A loop phenylalanine, next to a proline and a run of lysine-rich sequence, marks the site addressed here on the bacterial small ribosomal subunit protein bS16. The site also takes in aromatic and basic residues from the strands and a largely polar stretch of helix.

Target sequence: MIKIRLSRHGMKKKPFYQIIIANVRSSRNGKFIERVGFFNPFAKKNEEKIRISTKRIQYWLEKGAKKTNRIKNLLIQFKKISSNNIKI

Starting minibinder, 90 residues: SLLEDFIEEVKSYVAREHRRLGDEELADRVMKMIKDFLREVKARGEDIRDAAMNLVELIFELADRGLIPNEMEQKYIDRLRDVLEEVEGQ

Predicted starting complex, target first:
């Protein structure tokens, strides 16, 4: 089973979490299939808090990947930010 | 450790109070606890950003266990970021 999850990435002043596609049986330190974005909960106001490749997320969801409510909420937040920045 | 003890204190508090308190009041009380804790971490000269990162994991666990509504998860994280910024600037 394939899942979309957060993976902690601990570099100073770098995004805290990568959003990854991984096999459920992969260890947390194991390999992942693809990075599809990031989430920095402590981003400053002039920094990007969240970025998601929605095309890649959709591809993996169509392949049966599971997402948690946490990932769903991040997708909603990202889409809201993108819509506000590119209003027509 | 001080961090582990604090995390268990918050979990115990939320488990006791989440049915009695409204969501916003619970959040207010938890953020007060977090703010006081991060001030203590700073006063000890310890890495408050590392501590805050572990508190993001705590918030994830509270939501995963149903102790806070899923809708509140991001609100807690946003408030944690604001508290961290406030403590760093003091």
């Amino acid at each position: 089973m394939i899942k979309i999850r957060l993976s902690r990435h601990g570099m100073k002043k770098k995004p805290f979490y990568q959003i990854i596609i991984a096999n459920v049986r992969s260890s947390r330190n194991g390999k992942f299939i693809e990075r599809v974005g990031f989430f920095n909960p402590f981003a400053k106001k002039n920094e990007e808090k969240i970025r998601i490749s929605t095309k890649r997320i959709q591809y993996w969801l169509e392949k049966g990947a599971k997402k948690t409510n946490r990932i769903k909420n991040l997708l909603i937040q990202f889409k809201k930010i993108s819509s506000n920045n590119i209003k027509i | 450790s001080l961090l582990e003890d604090f995390i268990e204190e918050v979990k115990s508090y939320v488990a006791r109070e989440h049915r009695r308190l409204g969501d916003e009041e619970l959040a207010d009380r938890v953020m007060k606890m977090i703010k006081d804790f991060l001030r203590e971490v700073k006063a000890r000269g310890e890495d408050i950003r590392d501590a805050a990162m572990n508190l993001v994991e705590l918030i994830f666990e509270l939501a995963d266990r149903g102790l806070i509504p899923n809708e509140m998860e991001q609100k807690y994280i946003d408030r944690l970021r604001d508290v961290l910024e406030e403590v760093e600037g003091q």

All structures and binding effects described here are computed estimates that await experimental testing.

In the starting design, binder helices 3 and 4 surround that phenylalanine, target Phe42, with Ala52, Met53, Val56, Leu80, Arg81 and Leu84. Binder Phe60 lies against target Leu6, Tyr17 and Arg70, while acidic side chains pair with target Arg70 and Lys49. Each trial mutates the best design so far, called the reference, and is compared with it.

Trial 1 mutates arginine 49 to serine in helix 3, and the design ranks lower. The arginine only grazes target Phe42 and Lys44, whereas the serine rests against target Lys12 and Lys13. Contacts shift elsewhere too: binder Glu57 gains a salt bridge to target Arg8, but binder Asp78 loses its bridge to target Lys49. This mixed exchange offers no clear cause, and the starting design remains the reference.

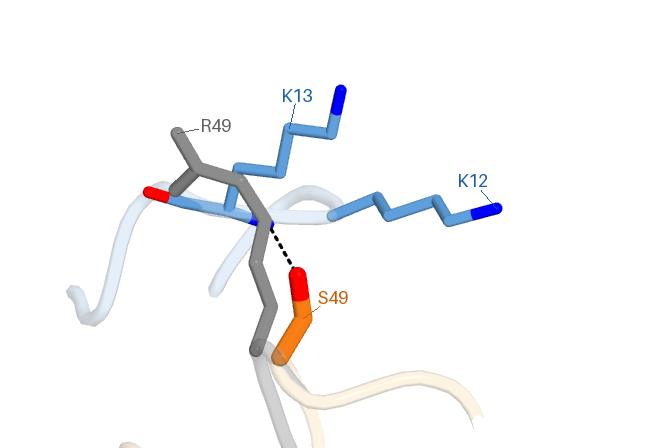
Arginine 49 to serine near target Lys12 and Lys13, with the old binder overlaid on the new pose (old side chain gray, new orange, target residues blue). Each close-up shows one of several predicted models, with close polar atoms joined by dashes; the text follows the consensus of the predictions, so the two can differ.

Trial 2 combines glutamate 57 to aspartate in helix 3 with glutamate 73 to tyrosine in helix 4, and predicted binding is improved. The shorter Asp57 still hydrogen-bonds to target Tyr17 and adds a salt bridge to target Arg8. Position 73 gives up its bridge to target Arg70, but the tyrosine packs against target Asn73 and Leu74 and hydrogen-bonds to Gln77 and the Asn73 backbone. Either mutation could account for the gain, and both enter the reference.

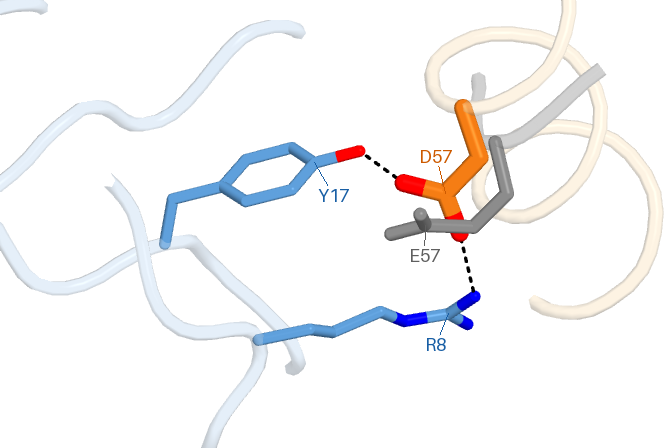
Glutamate 57 to aspartate, with target Arg8 and Tyr17.

In trial 3, asparagine 70 to alanine in helix 4 gives a predicted loss. The asparagine hydrogen-bonds to target Asn69 and Asn73, which a methyl group cannot do. Binder Asp64 also loses its bond to target Asn69, suggesting that the amide supports a small polar network. The asparagine stays.

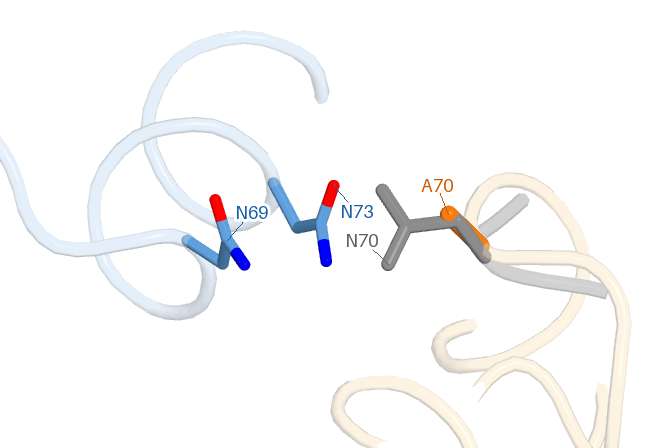
Asparagine 70 to alanine, with target Asn69 and Asn73.

Trial 4 pairs alanine 63 to valine in helix 3 with tyrosine 73 to glutamate in helix 4, and it ranks worse. Ala63 is marginal to the interface, and valine finds no lasting contact there. Glutamate recovers the salt bridge to target Arg70 but gives up the tyrosine's packing and hydrogen bonds. That trade is a plausible cause, although the valine is not tested separately. Neither mutation is kept.

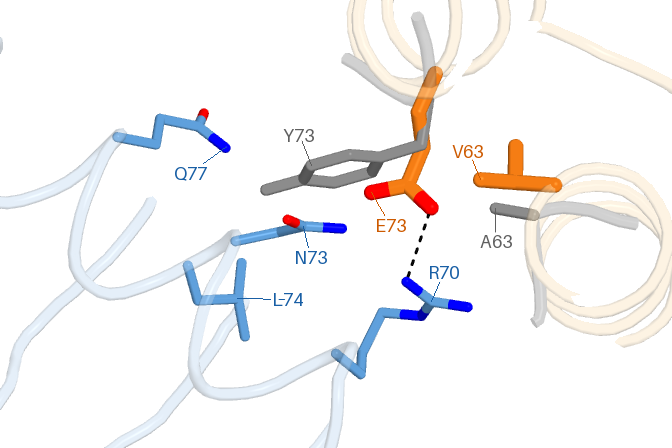
Tyrosine 73 to glutamate and alanine 63 to valine, with target Arg70, Asn73, Leu74 and Gln77.

With alanine 52 to phenylalanine in helix 3, the design in trial 5 is predicted to bind more weakly. The ring reaches target Pro41 as well as Phe42, but binder Met53 and Val56 lose contact with Phe42, and binder Asp50 loses a salt bridge to target Arg8. The added bulk probably displaces its neighbours, and alanine is retained.

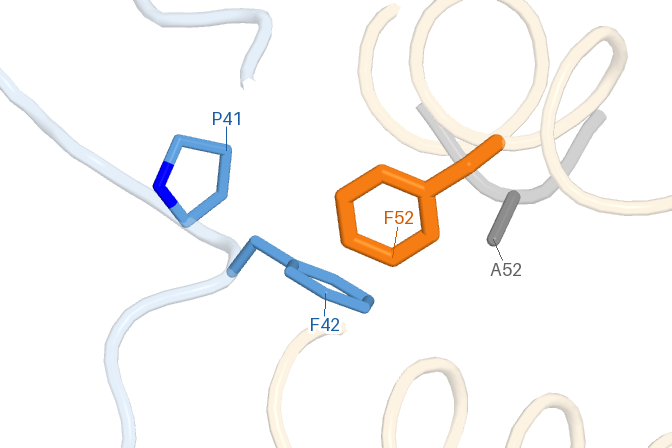
Alanine 52 to phenylalanine, with target Pro41 and Phe42.

Trial 6 changes methionine 53 to lysine in helix 3 and leucine 80 to valine in helix 4, and predicted binding is reduced. The methionine spreads across target Arg8, Pro15, Phe16, Tyr17, Pro41 and Phe42, whereas lysine keeps only Phe16 and Phe42. A positive charge seems ill suited to this mostly nonpolar patch beside an arginine. Valine still meets target Phe42 but may share in the loss. Both mutations are dropped.

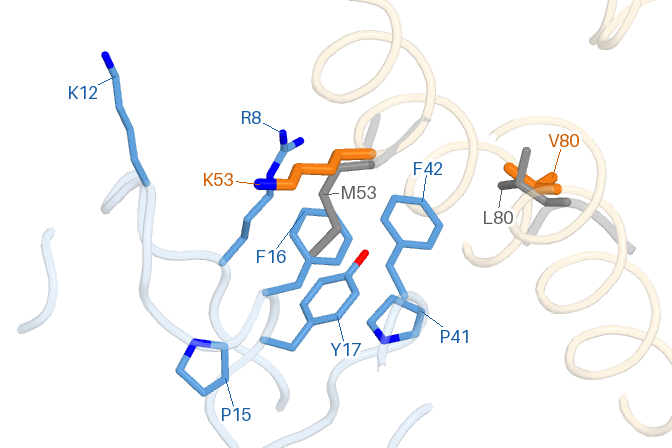
Methionine 53 to lysine and leucine 80 to valine, with target Arg8, Lys12, Pro15, Phe16, Tyr17, Pro41 and Phe42.

Trial 7, arginine 81 to glutamine in helix 4, leaves predicted binding essentially unchanged. Glutamine preserves the packing against target Phe42, removes a positive charge near target Lys49 and hydrogen-bonds to the backbone of target Ala43. A lost bond between binder Asn70 and target Asn73 may offset these benefits. The reference keeps arginine.

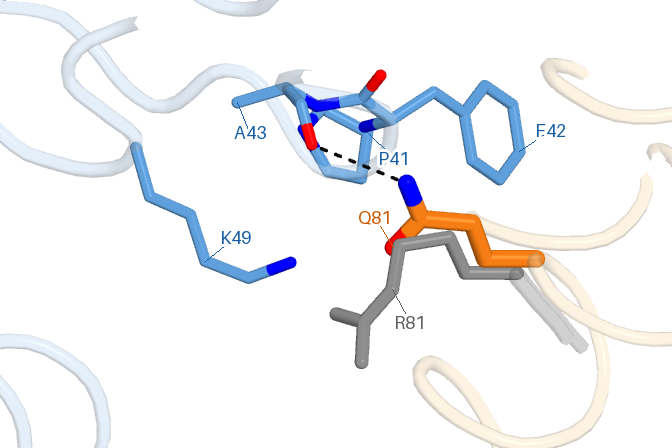
Arginine 81 to glutamine, with target Pro41, Phe42, Ala43 and Lys49.

Trial 8 introduces aspartate 47 to leucine in a loop and leucine 84 to valine in helix 4, and it ranks about the same. Position 47 loses only a faint contact with target Lys12, while the shorter valine largely withdraws from target Phe42. Both contacts appear peripheral, and the reference stands.

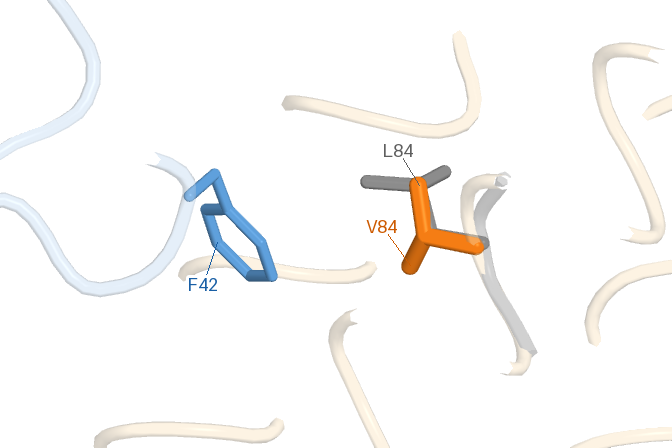
Leucine 84 to valine, with target Phe42.

In trial 9, glutamine 74 to aspartate in helix 4 ranks higher. The glutamine simply rests against target Gln77, whereas aspartate hydrogen-bonds to it and forms a salt bridge with target Lys49. The added charge pairing, alongside that of binder Asp78, is the likely benefit. Asp74 is carried forward.

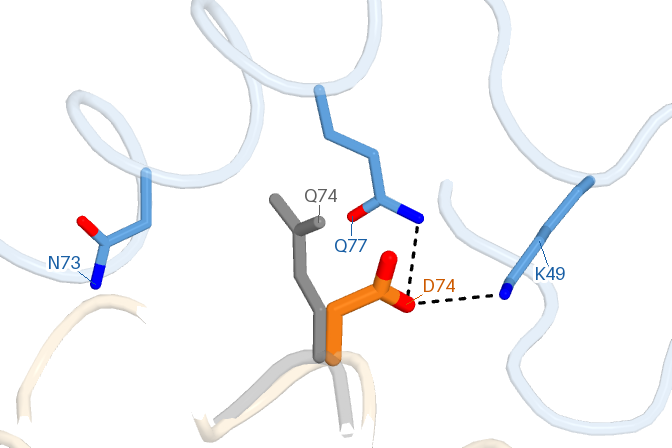
Glutamine 74 to aspartate, with target Lys49, Asn73 and Gln77.

Trial 10 mutates phenylalanine 60 to tyrosine and glutamate 61 to tyrosine, both in helix 3, with a large predicted loss. In the reference, Phe60 sits among target Leu6, Tyr17, Phe39 and Arg70, and Glu61 only brushes Arg70. The mutant cannot be placed reliably on the target, so its contacts are unknown. Burying a hydroxyl, or replacing an acid with a ring near the arginine, could each be costly. Both are discarded.

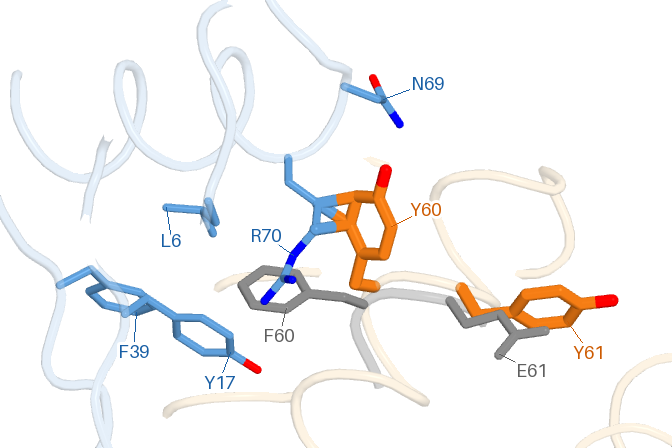
Phenylalanine 60 to tyrosine and glutamate 61 to tyrosine, with target Leu6, Tyr17, Phe39, Asn69 and Arg70.

Trial 11 joins aspartate 64 to tyrosine in helix 3 with tyrosine 73 to glutamine in helix 4, and the design ranks far lower. Tyr64 leans on target Asn69 but lacks the aspartate's hydrogen bond to it and its salt bridge to target Arg70. Binder Gln73 still touches target Asn73 without reproducing the tyrosine's hydrogen bonds, and binder Asn70 loses its bonds too. The collapse of this polar network probably explains the result, and the pair is rejected.

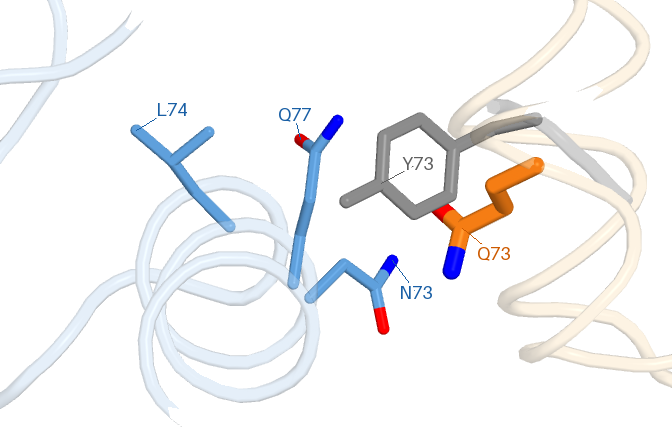
Tyrosine 73 to glutamine, with target Asn73, Leu74 and Gln77.

In trial 12, aspartate 57 to tyrosine in helix 3 sharply reduces predicted binding. The aspartate links target Arg8 and Tyr17, and no trustworthy arrangement of the complex emerges for the mutant. A large neutral ring cannot replace the salt bridge and may not fit the space. Asp57 remains.

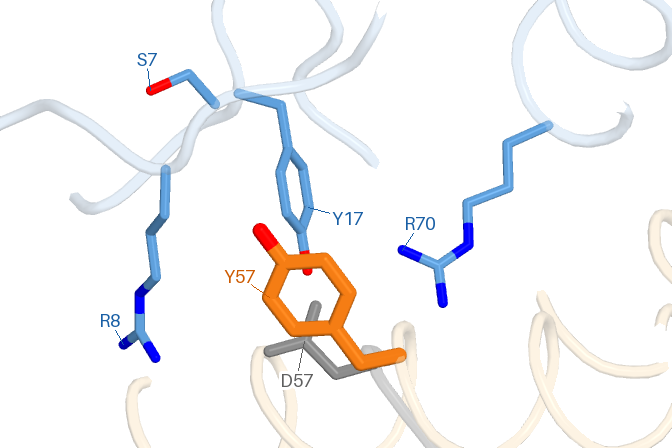
Aspartate 57 to tyrosine, with target Ser7, Arg8, Tyr17 and Arg70.

Trial 13, methionine 53 to alanine in helix 3, ranks far worse. Of the methionine's broad footprint, alanine retains only target Pro15. This single mutation supports the inference from trial 6 that the patch calls for a long nonpolar side chain, and methionine is kept.

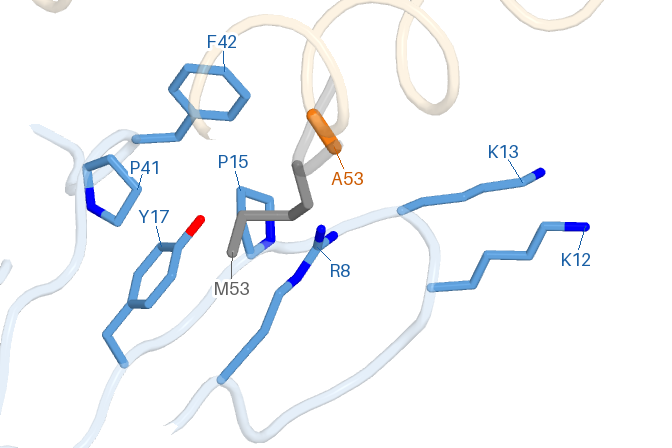
Methionine 53 to alanine, with target Arg8, Lys12, Lys13, Pro15, Tyr17, Pro41 and Phe42.

Trial 14 changes arginine 49 to tyrosine in helix 3, and the design is predicted to bind more tightly. The arginine places a positive charge near target Lys44, while the tyrosine lies against target Lys13 and Pro15. Serine also removed the charge, in an earlier background, yet ranked lower, so the ring's packing probably matters beyond any relief of repulsion. Tyr49 joins the reference.

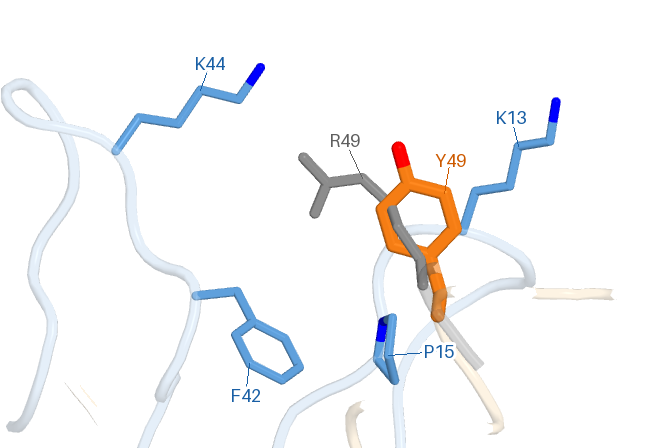
Arginine 49 to tyrosine, with target Lys13, Pro15, Phe42 and Lys44.

In trial 15, asparagine 54 to aspartate in helix 3 ranks roughly level with the reference. A hydrogen bond to target Arg8 becomes a salt bridge, perhaps adding little because binder Asp57 already pairs with that arginine. The mutation is not adopted.

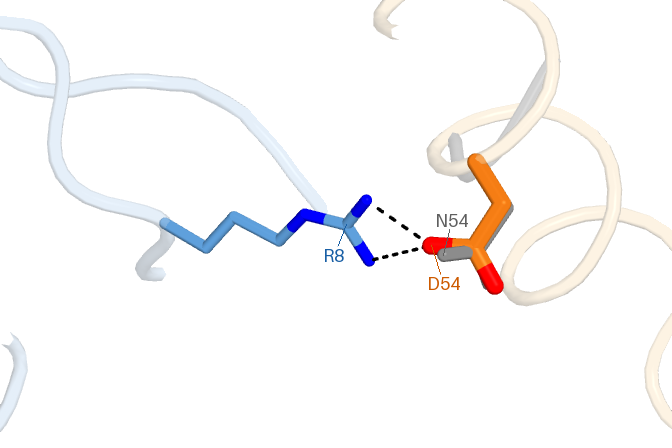
Asparagine 54 to aspartate, with target Arg8.

Trial 16 mutates aspartate 64 to proline in helix 3, and the predicted loss is large. The hydrogen bond to target Asn69 and the salt bridge to target Arg70 give way to glancing contacts with target Asn73 and Gln77. Binder Phe60 also leaves target Leu6 and Arg70. Besides removing the acid, proline may distort the helix, and the reference keeps aspartate.

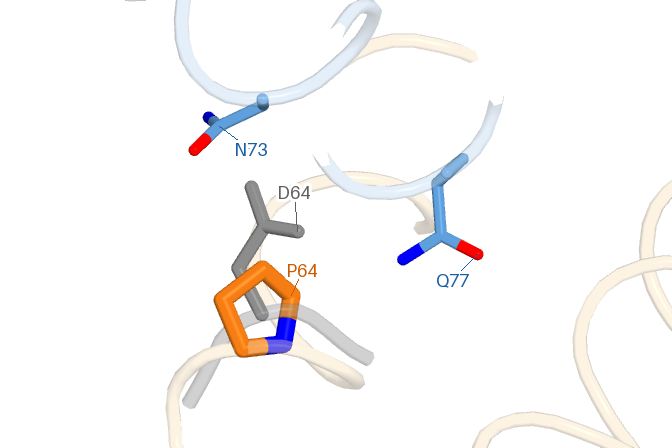
Aspartate 64 to proline near target Asn73 and Gln77, with the old binder overlaid on the new pose.

The best design is that of trial 14, which ranks far higher than the start and has a confidently predicted interface. It carries arginine 49 to tyrosine, glutamate 57 to aspartate, glutamate 73 to tyrosine and glutamine 74 to aspartate.

Final sequence: SLLEDFIEEVKSYVAREHRRLGDEELADRVMKMIKDFLREVKARGEDIYDAAMNLVDLIFELADRGLIPNEMYDKYIDRLRDVLEEVEGQ

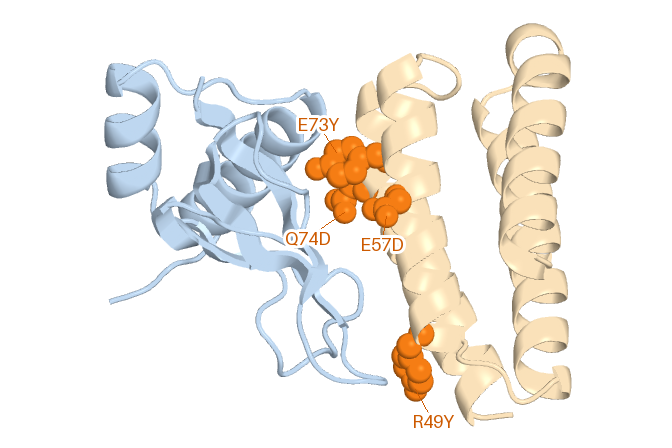
The whole final complex, with the target pale blue, the binder pale orange and side chains that differ from the start as orange spheres.

For this target, the predictions favor a nonpolar core bordered by well-placed acids. A long, flexible Met53 covers the patch between target Arg8 and Phe42, supported by a small Ala52 and by Val56, Phe60, Ile77 and Leu80. Around them, binder Asp57 pairs with target Arg8, Asp64 with target Arg70, and Asp74 and Asp78 with target Lys49. Tyrosine suits position 49, against target Lys13 and Pro15, and appears to suit position 73, where it joins binder Asn70 in hydrogen-bonding to the target helix.

The predictions disfavor shortening or charging position 53, adding bulk at 52 or 57, placing tyrosines at 60 and 61 together, and removing the polar bonds made by 64 or 70. Better charge matching does not always help, since the mutations at 54 and 81 leave predicted binding about where it was.